Fitting a nanobody to a PemK/MazF toxin

How can a binder cover exposed hydrophobic side chains while satisfying the charges and hydroxyls beside them? That is the problem at this site on a PemK/MazF family toxin, from a type II toxin-antitoxin system of Candidatus Microthrix sp. Its strands present tryptophan, valines and isoleucines, flanked by an arginine, a glutamate and a run of serines.

Target sequence: MIARGRIWWTRLDKVRPAVIVSSDDVCDLEFWQIHVAPITSAAWHEDFPASVPVRLVEVSSSSYVSTLDTQLVARSHLVEHIGQLSSVEMQAVDAALRSVLGL

Starting nanobody: QVKLQQSGGGLVQPGGSLRLSCAASESLTVSNLMGWYRQAPGNQRELVATITYSGITDYADSVKGRFTISRDNAKNTVYLQMNNLEPGDTAVYYCNLNLWSGSGQLFDYWGQGTQVTVSS

The predicted pose of the binder on its target:
Amino acid sequence: MIARGRIWWTRLDKVRPAVIVSSDDVCDLEFWQIHVAPITSAAWHEDFPASVPVRLVEVSSSSYVSTLDTQLVARSHLVEHIGQLSSVEMQAVDAALRSVLGL
Amino acid sequence: QVKLQQSGGGLVQPGGSLRLSCAASESLTVSNLMGWYRQAPGNQRELVATITYSGITDYADSVKGRFTISRDNAKNTVYLQMNNLEPGDTAVYYCNLNLWSGSGQLFDYWGQGTQVTVSS
């Protein structure tokens, strides 16, 4: 199921987990590509400056949604659905995206 | 902590075949991706193939049609069947497990590596 907040194994630089951040209306347009934000481990975010907390949205003690690294992918790059973020987690992602995009 | 034990590999002539195996030490959740990477001397490690728990596969262009990845979830084991081997396939092959845990943690595990050498 391709919908906002769903987590998929996604073909990026390699196959990685990513959360869909396109709106549900865009997800329903079969011909359009999908924006995703990669999920990263705590060790990966150590390369980011400490002053950029809005780029990483914590979803667990060691996993983060990287909102600065949003990528546009073809639907064929969504390999396998693995879960979804909670409404609270998606509200945090929404706030981070507004901040990163200056909205 | 999951451990990955690799087996297979070796020396083969061009056009030959090899089968690699990689067994995980523990039963895995459905939220995992297993695969194979390879690294030739002087090169960066590159993706060869991946397979999801449900059996959806992805291949590097250089191996499509020649290599087949498969898995046996009951044995927590992934396999790489390599056919029509070429000298350019010579590398150390690494098994990889990406595990999305039930607690939302992302883990990345690697096997010890096995040498594949294709030479006449």

All structures here are predicted, and every verdict on binding is computed from them, not measured. Numbering runs sequentially along each chain, without an antibody scheme. Each candidate mutates the nanobody and is compared with the running best, initially the starting sequence.

1. Q: What do N32G in CDR1 and T52Y in CDR2 do? A: They give a predicted gain and become the running best. T52 touched and hydrogen-bonded to target E80, whereas the tyrosine spreads across target W9, V15, V79 and E80. New backbone hydrogen bonds link binder V30 to target W9, and binder Y53 and S54 to target E80. Position 32 only grazes target W9 either way. The ring covering hydrophobic surface is a plausible cause, but the two mutations are not tested separately.

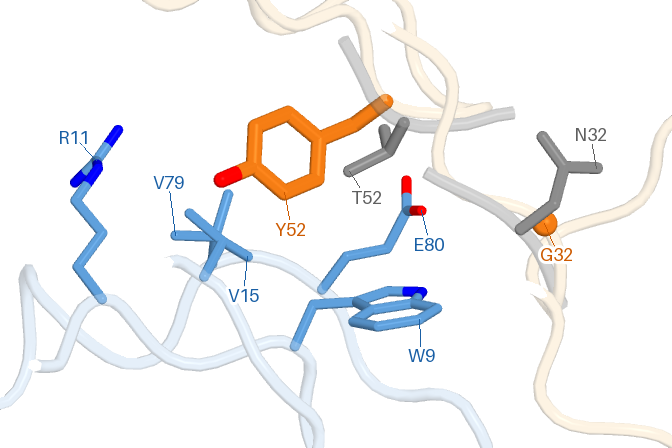
T52Y and N32G near target W9, V15, V79 and E80, with old side chains gray, new ones orange and target residues blue. Here and below, any dashes link polar atoms that lie close in one sampled model; some don't hold up in repeat predictions, and the text doesn't count them.

2. Q: How does W100L in CDR3 fare? A: Computed binding goes up sharply, and the mutation is kept. Tryptophan contacted target I7, I39, V59 and I82, while leucine retains I7 and I82. Binder L106 now settles against target I39, T40 and S63, though binder Q105 loses its hydrogen bond to target S61. The smaller hydrophobic side chain may let the whole loop sit better.

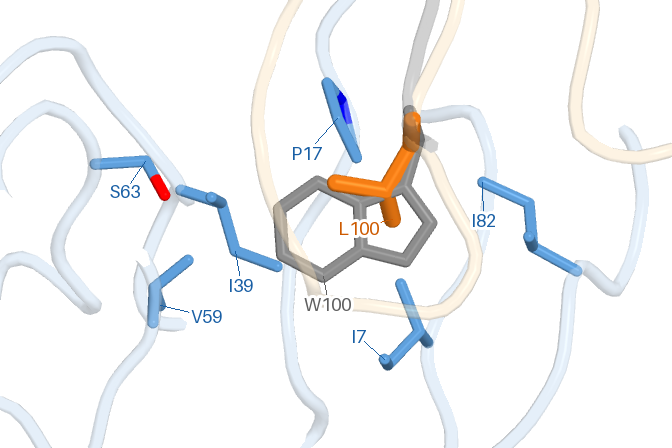
W100L among target I7, I39, V59 and I82.

3. Q: What about S31H in CDR1? A: It is predicted to be tolerated, with no real change, and is not adopted. Serine skimmed target W9 and I82, and histidine rests against I82. That closer contact apparently adds little.

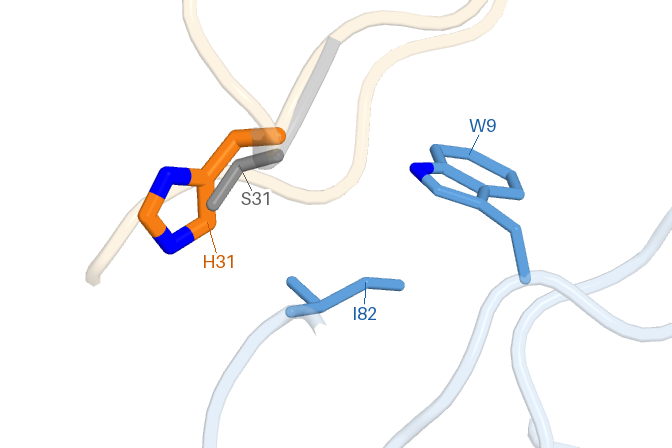
S31H beside target W9 and I82.

4. Q: What follows from T50I in CDR2 with G104L in CDR3? A: The pair is predicted to be advantageous and joins the running best. T50 had no consistent contact, but isoleucine reaches target V15. L104 keeps glycine's backbone hydrogen bond to target S63, adds one to S60, and lies against I7 and V59. Binder Q105 regains its bond to target S61. Both mutations bring nonpolar side chains to nonpolar surface, so either could be responsible.

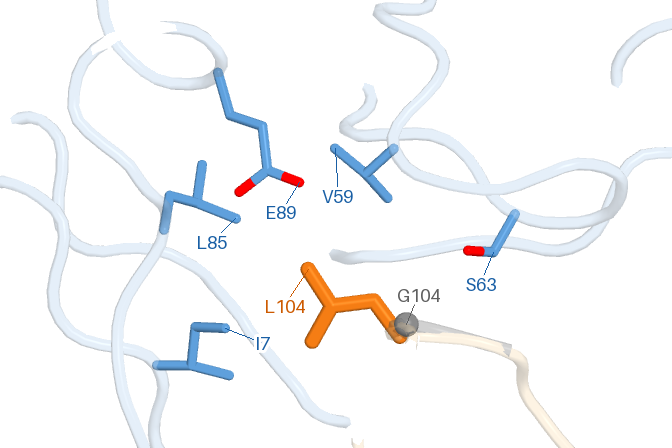
G104L near target I7, V59 and S63.

5. Q: How do L33F in CDR1 and D58E in CDR2 compare? A: They bring a predicted loss and are dropped. Position 33 still meets target W9 and V15, and 58 still forms a salt bridge with target R11. Although binder L100 gains target W9, binder I50, Y52 and N98 lose contact with target V15, E80 and W9, respectively. The larger replacements may nudge their neighbours out of place.

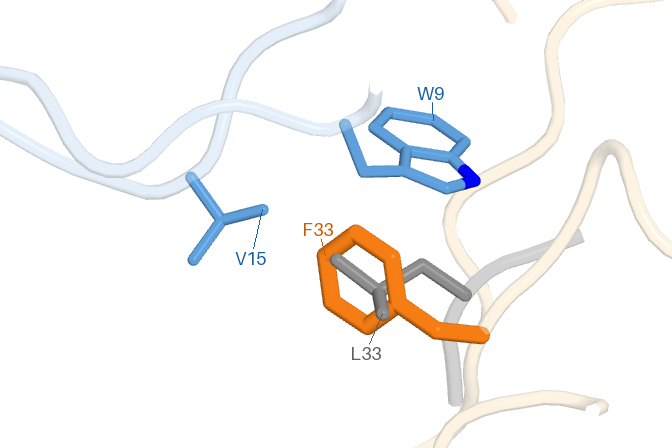
L33F next to target W9 and V15.

6. Q: What happens with Y53G and S54G in CDR2? A: Computed binding goes down, so the running best stands. Both backbones still bond to target E80, but the serine's side-chain bond to it disappears, as does the bond from binder V30 to target W9. Adjacent glycines may leave the loop too flexible.

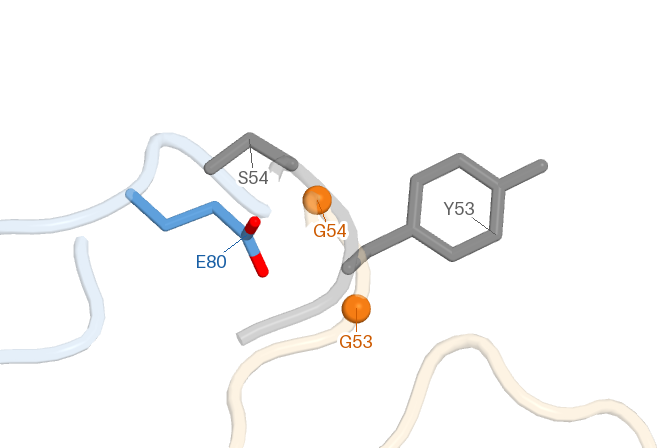
Y53G and S54G alongside target E80.

7. Q: And I50W in CDR2 with L100K in CDR3? A: The predicted loss is large, and neither is kept. I50 touched target V15, and L100 sat among target I7, I39 and I82. The candidate cannot be placed reliably, so its contacts are unknown. A charge among isoleucines could be costly, as could tryptophan's bulk.

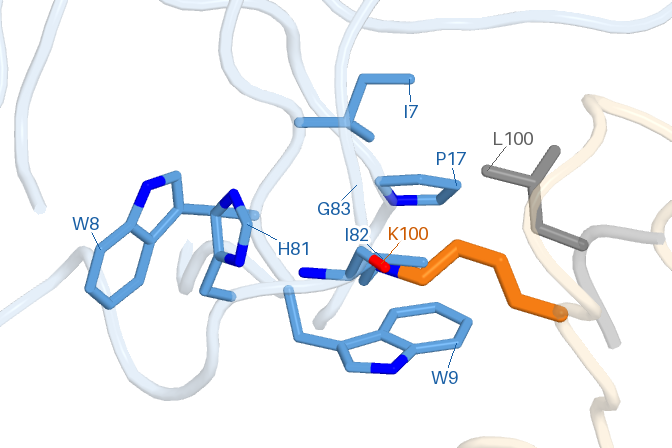
L100K, laid onto the earlier design's pose, near target I7, W9, P17 and I82.

8. Q: What is the effect of S103A in CDR3? A: Computed binding holds about level, and serine stays. Either residue only brushes target V59 and S60, suggesting that this hydroxyl contributes little.

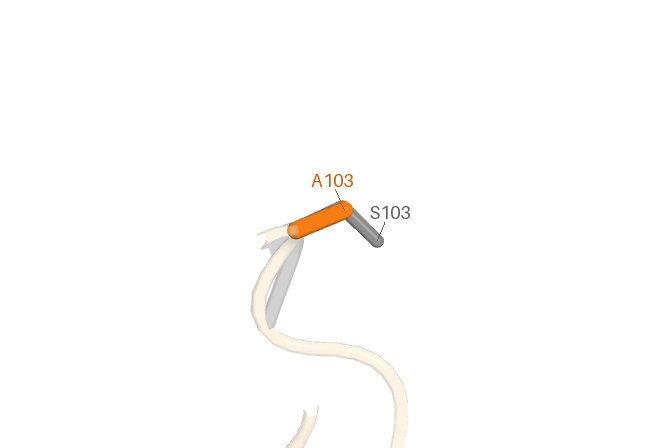
S103A, with no target residue close enough to be drawn.

9. Q: Where do I56F in CDR2 and L100A in CDR3 lead? A: They lead to a large predicted loss and are discarded. Phenylalanine keeps isoleucine's contact with target V79. Alanine retains target I82 but gives up I7 and I39, and binder L106 loses target P17. An underfilled hydrophobic patch is the likelier explanation, though I56F may contribute.

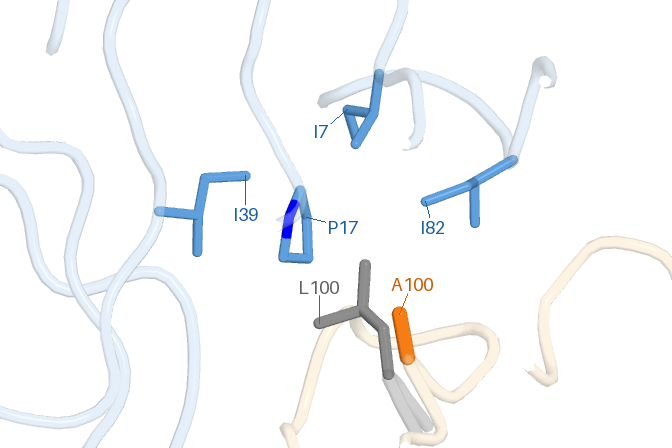
L100A among target I7, P17, I39 and I82.

10. Q: What do Y52S and Y53F do in CDR2? A: Computed binding falls steeply, leaving the running best unchanged. Where Y52 covered target W9, V15, V79 and E80, serine only skirts the last two. F53 preserves the backbone bond to target E80, which points to the missing ring at 52 as the probable cause.

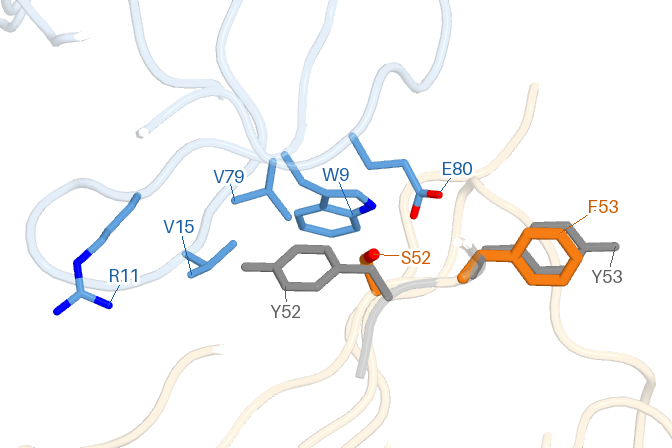
Y52S and Y53F near target W9, V15, V79 and E80.

11. Q: How about S31I in CDR1 with N98Q in CDR3? A: This pair is predicted to be very damaging and is set aside. I31 moves into contact with target I82, which serine only grazed. N98 rested on target W9, yet the longer glutamine makes only glancing contact with W9 and V15. Binder V30 loses its bond to target W9, and binder L106 its contact with target S63. Since histidine was tolerated at 31, suspicion leans toward N98Q, without proof.

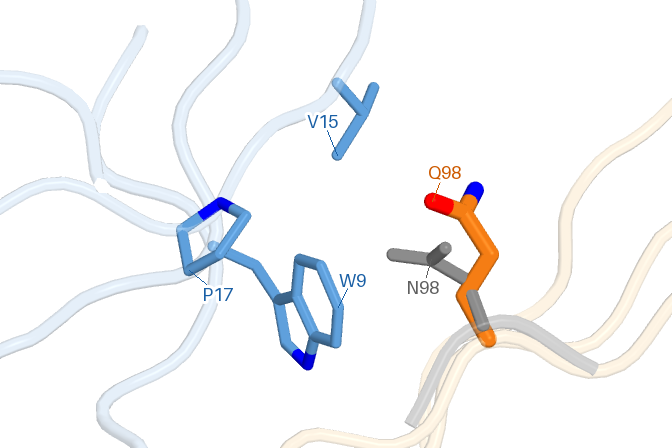
N98Q beside target W9, V15 and P17.

12. Q: What does S54A do in CDR2? A: Predicted binding is essentially unchanged, and the mutation is not carried forward. The side-chain hydrogen bond to target E80 goes while the backbone bond remains. The loss in candidate 6 therefore probably reflects glycine's flexibility or the removal of Y53 more than the missing hydroxyl.

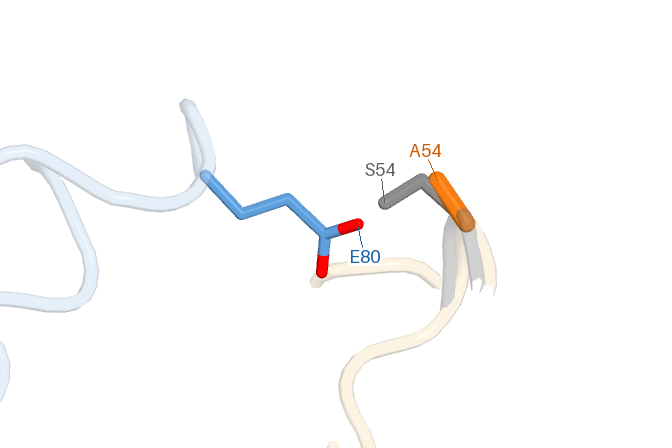
S54A next to target E80.

13. Q: What comes of G32L in CDR1 and Y52R in CDR2? A: Computed binding drops heavily, and both are rejected. G32 lay just within reach of target W9, while Y52 spanned target W9, V15, V79 and E80. No trustworthy arrangement emerges for the candidate. Arginine may suit this largely nonpolar patch poorly despite the glutamate, or leucine may crowd the loop.

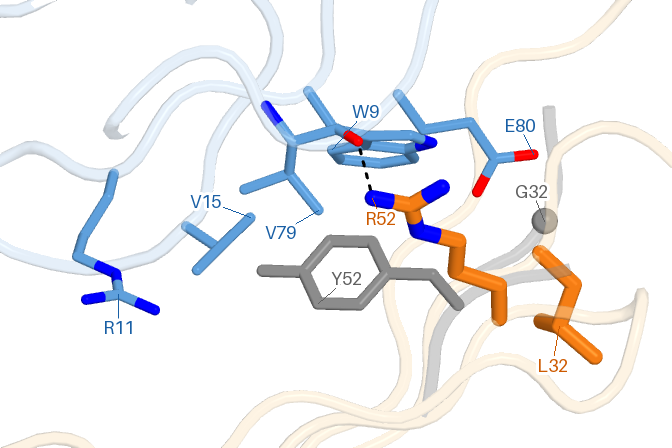
Y52R and G32L near target W9, R11, V15, V79 and E80.

14. Q: And Y52D in CDR2 with S103Y in CDR3? A: A large predicted loss rules them out. The binding geometry is again uncertain. Aspartate would replace the ring's broad contact with a negative charge near target E80, a plausible penalty. S103 was only marginally in touch with target V59 and S60, and tyrosine's effect there cannot be separated out.

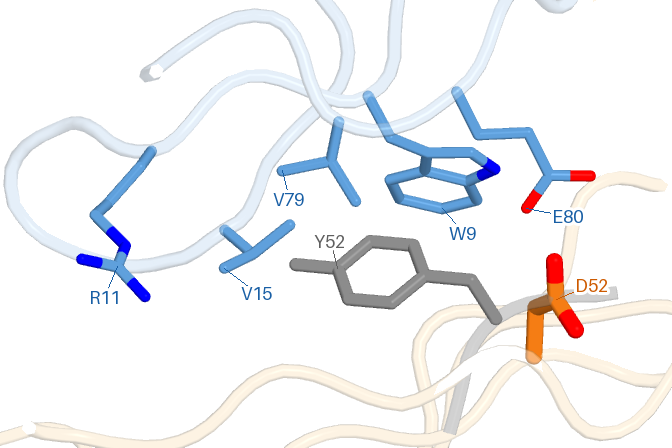
Y52D near target W9, R11, V15, V79 and E80.

15. Q: How do L33K in CDR1 and L104T in CDR3 fare? A: They are predicted to be strongly damaging and are not retained. Lysine still lies against target W9 and V15, but brings a charge to them. Threonine keeps target V59 and the backbone bonds to S60 and S63, yet loses I7. Bonds from binder V30 to target W9 and binder Q105 to target S61 vanish, and binder L106 trades packing against target S63 for a backbone bond. Poorer hydrophobic coverage at either position could explain the result.

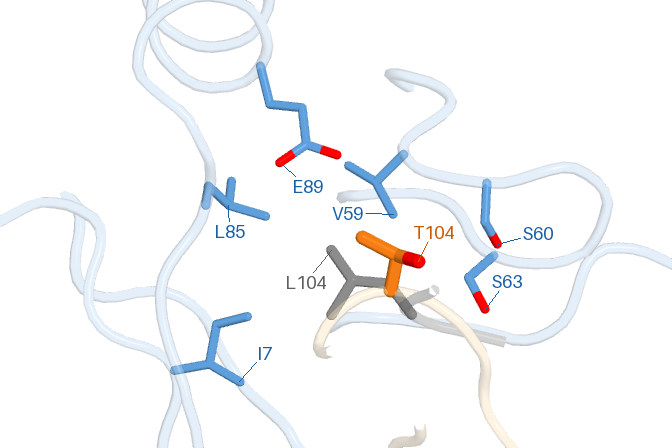
L104T near target I7, V59, S60 and S63.

16. Q: What do N98H and L106Y do in CDR3? A: Computed binding goes down, and the running best remains. Histidine contacts target W9 as asparagine did. Tyrosine keeps leucine's contacts with target P17, I39, T40, S41 and S63 and adds a backbone bond to S62, while binder L100 loses target I82. These contacts do not clearly explain the loss.

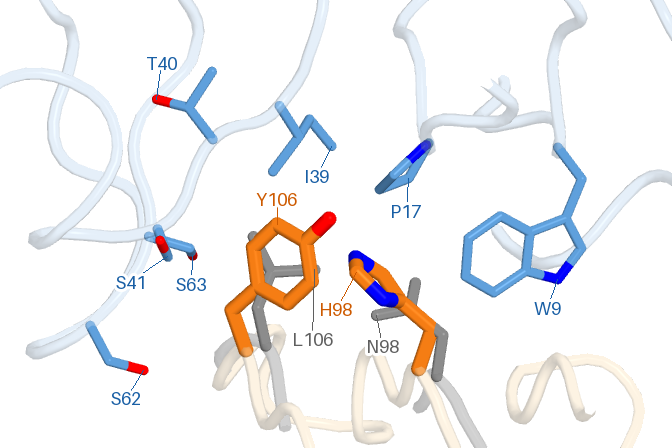
L106Y and N98H near target W9, P17, I39, S62 and S63.

17. Q: What happens with L33E in CDR1 and D58S in CDR2? A: The result is a large predicted loss, and neither is adopted. The modelled placement is too doubtful to read contacts from. Glutamate would put a charge where leucine met target W9 and V15, and serine cannot form aspartate's salt bridge with target R11. Either could matter.

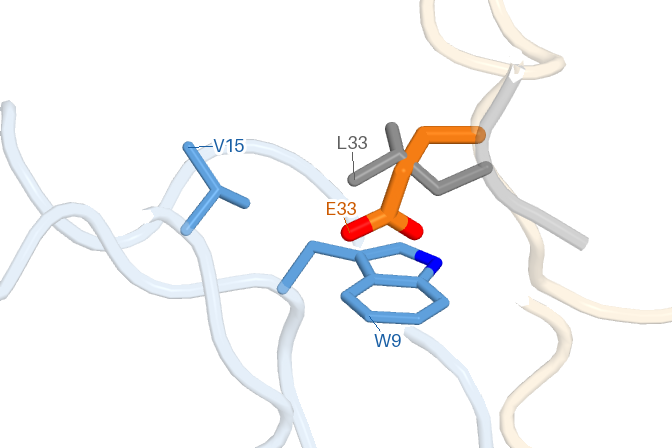
L33E, laid onto the earlier design's pose, beside target W9 and V15.

The overall best is candidate 4, carrying N32G, T50I, T52Y, W100L and G104L. It shows a large predicted gain over the start, with a confidently modelled interface.

Final nanobody: QVKLQQSGGGLVQPGGSLRLSCAASESLTVSGLMGWYRQAPGNQRELVAIIYYSGITDYADSVKGRFTISRDNAKNTVYLQMNNLEPGDTAVYYCNLNLLSGSLQLFDYWGQGTQVTVSS

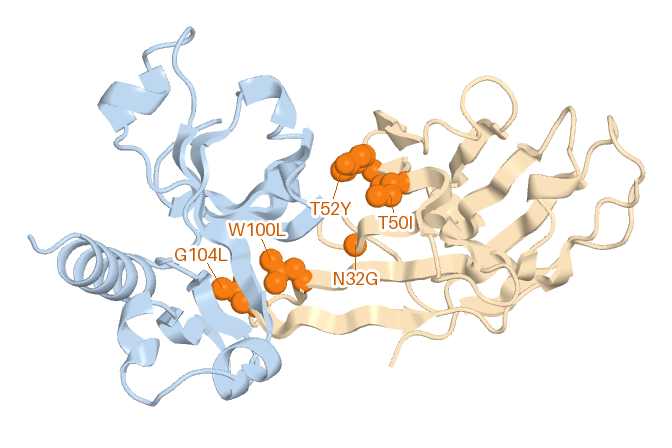
The whole final complex, with the target pale blue, the binder pale orange and side chains that differ from the start as orange spheres.

What does this target want? The predictions favor well-fitted hydrophobic coverage of two patches. Around target W9, V15 and V79, that means a tyrosine ring at binder position 52, aliphatic L33, I50 and I56, and compact N98. Around target I7, P17, I39, V59 and I82, it means leucines at binder positions 100, 104 and 106. The clearest single lesson is at 100, where leucine is predicted to do far better than tryptophan.

The favored design also keeps polar partners: binder D58 for target R11, binder Q105 for target S61 and S62, and backbone bonds to target W9, S60, S63 and E80. Binder positions 31, 54 and 103 tolerate the single changes tried, without predicted benefit.

The predictions argue against charges at binder positions 33, 52 and 100, very small side chains at 52 and 100, paired glycines at 53 and 54, and extra bulk at 33, 50, 98 and 106. These warnings come from double mutations, so the blame at any one position remains an inference.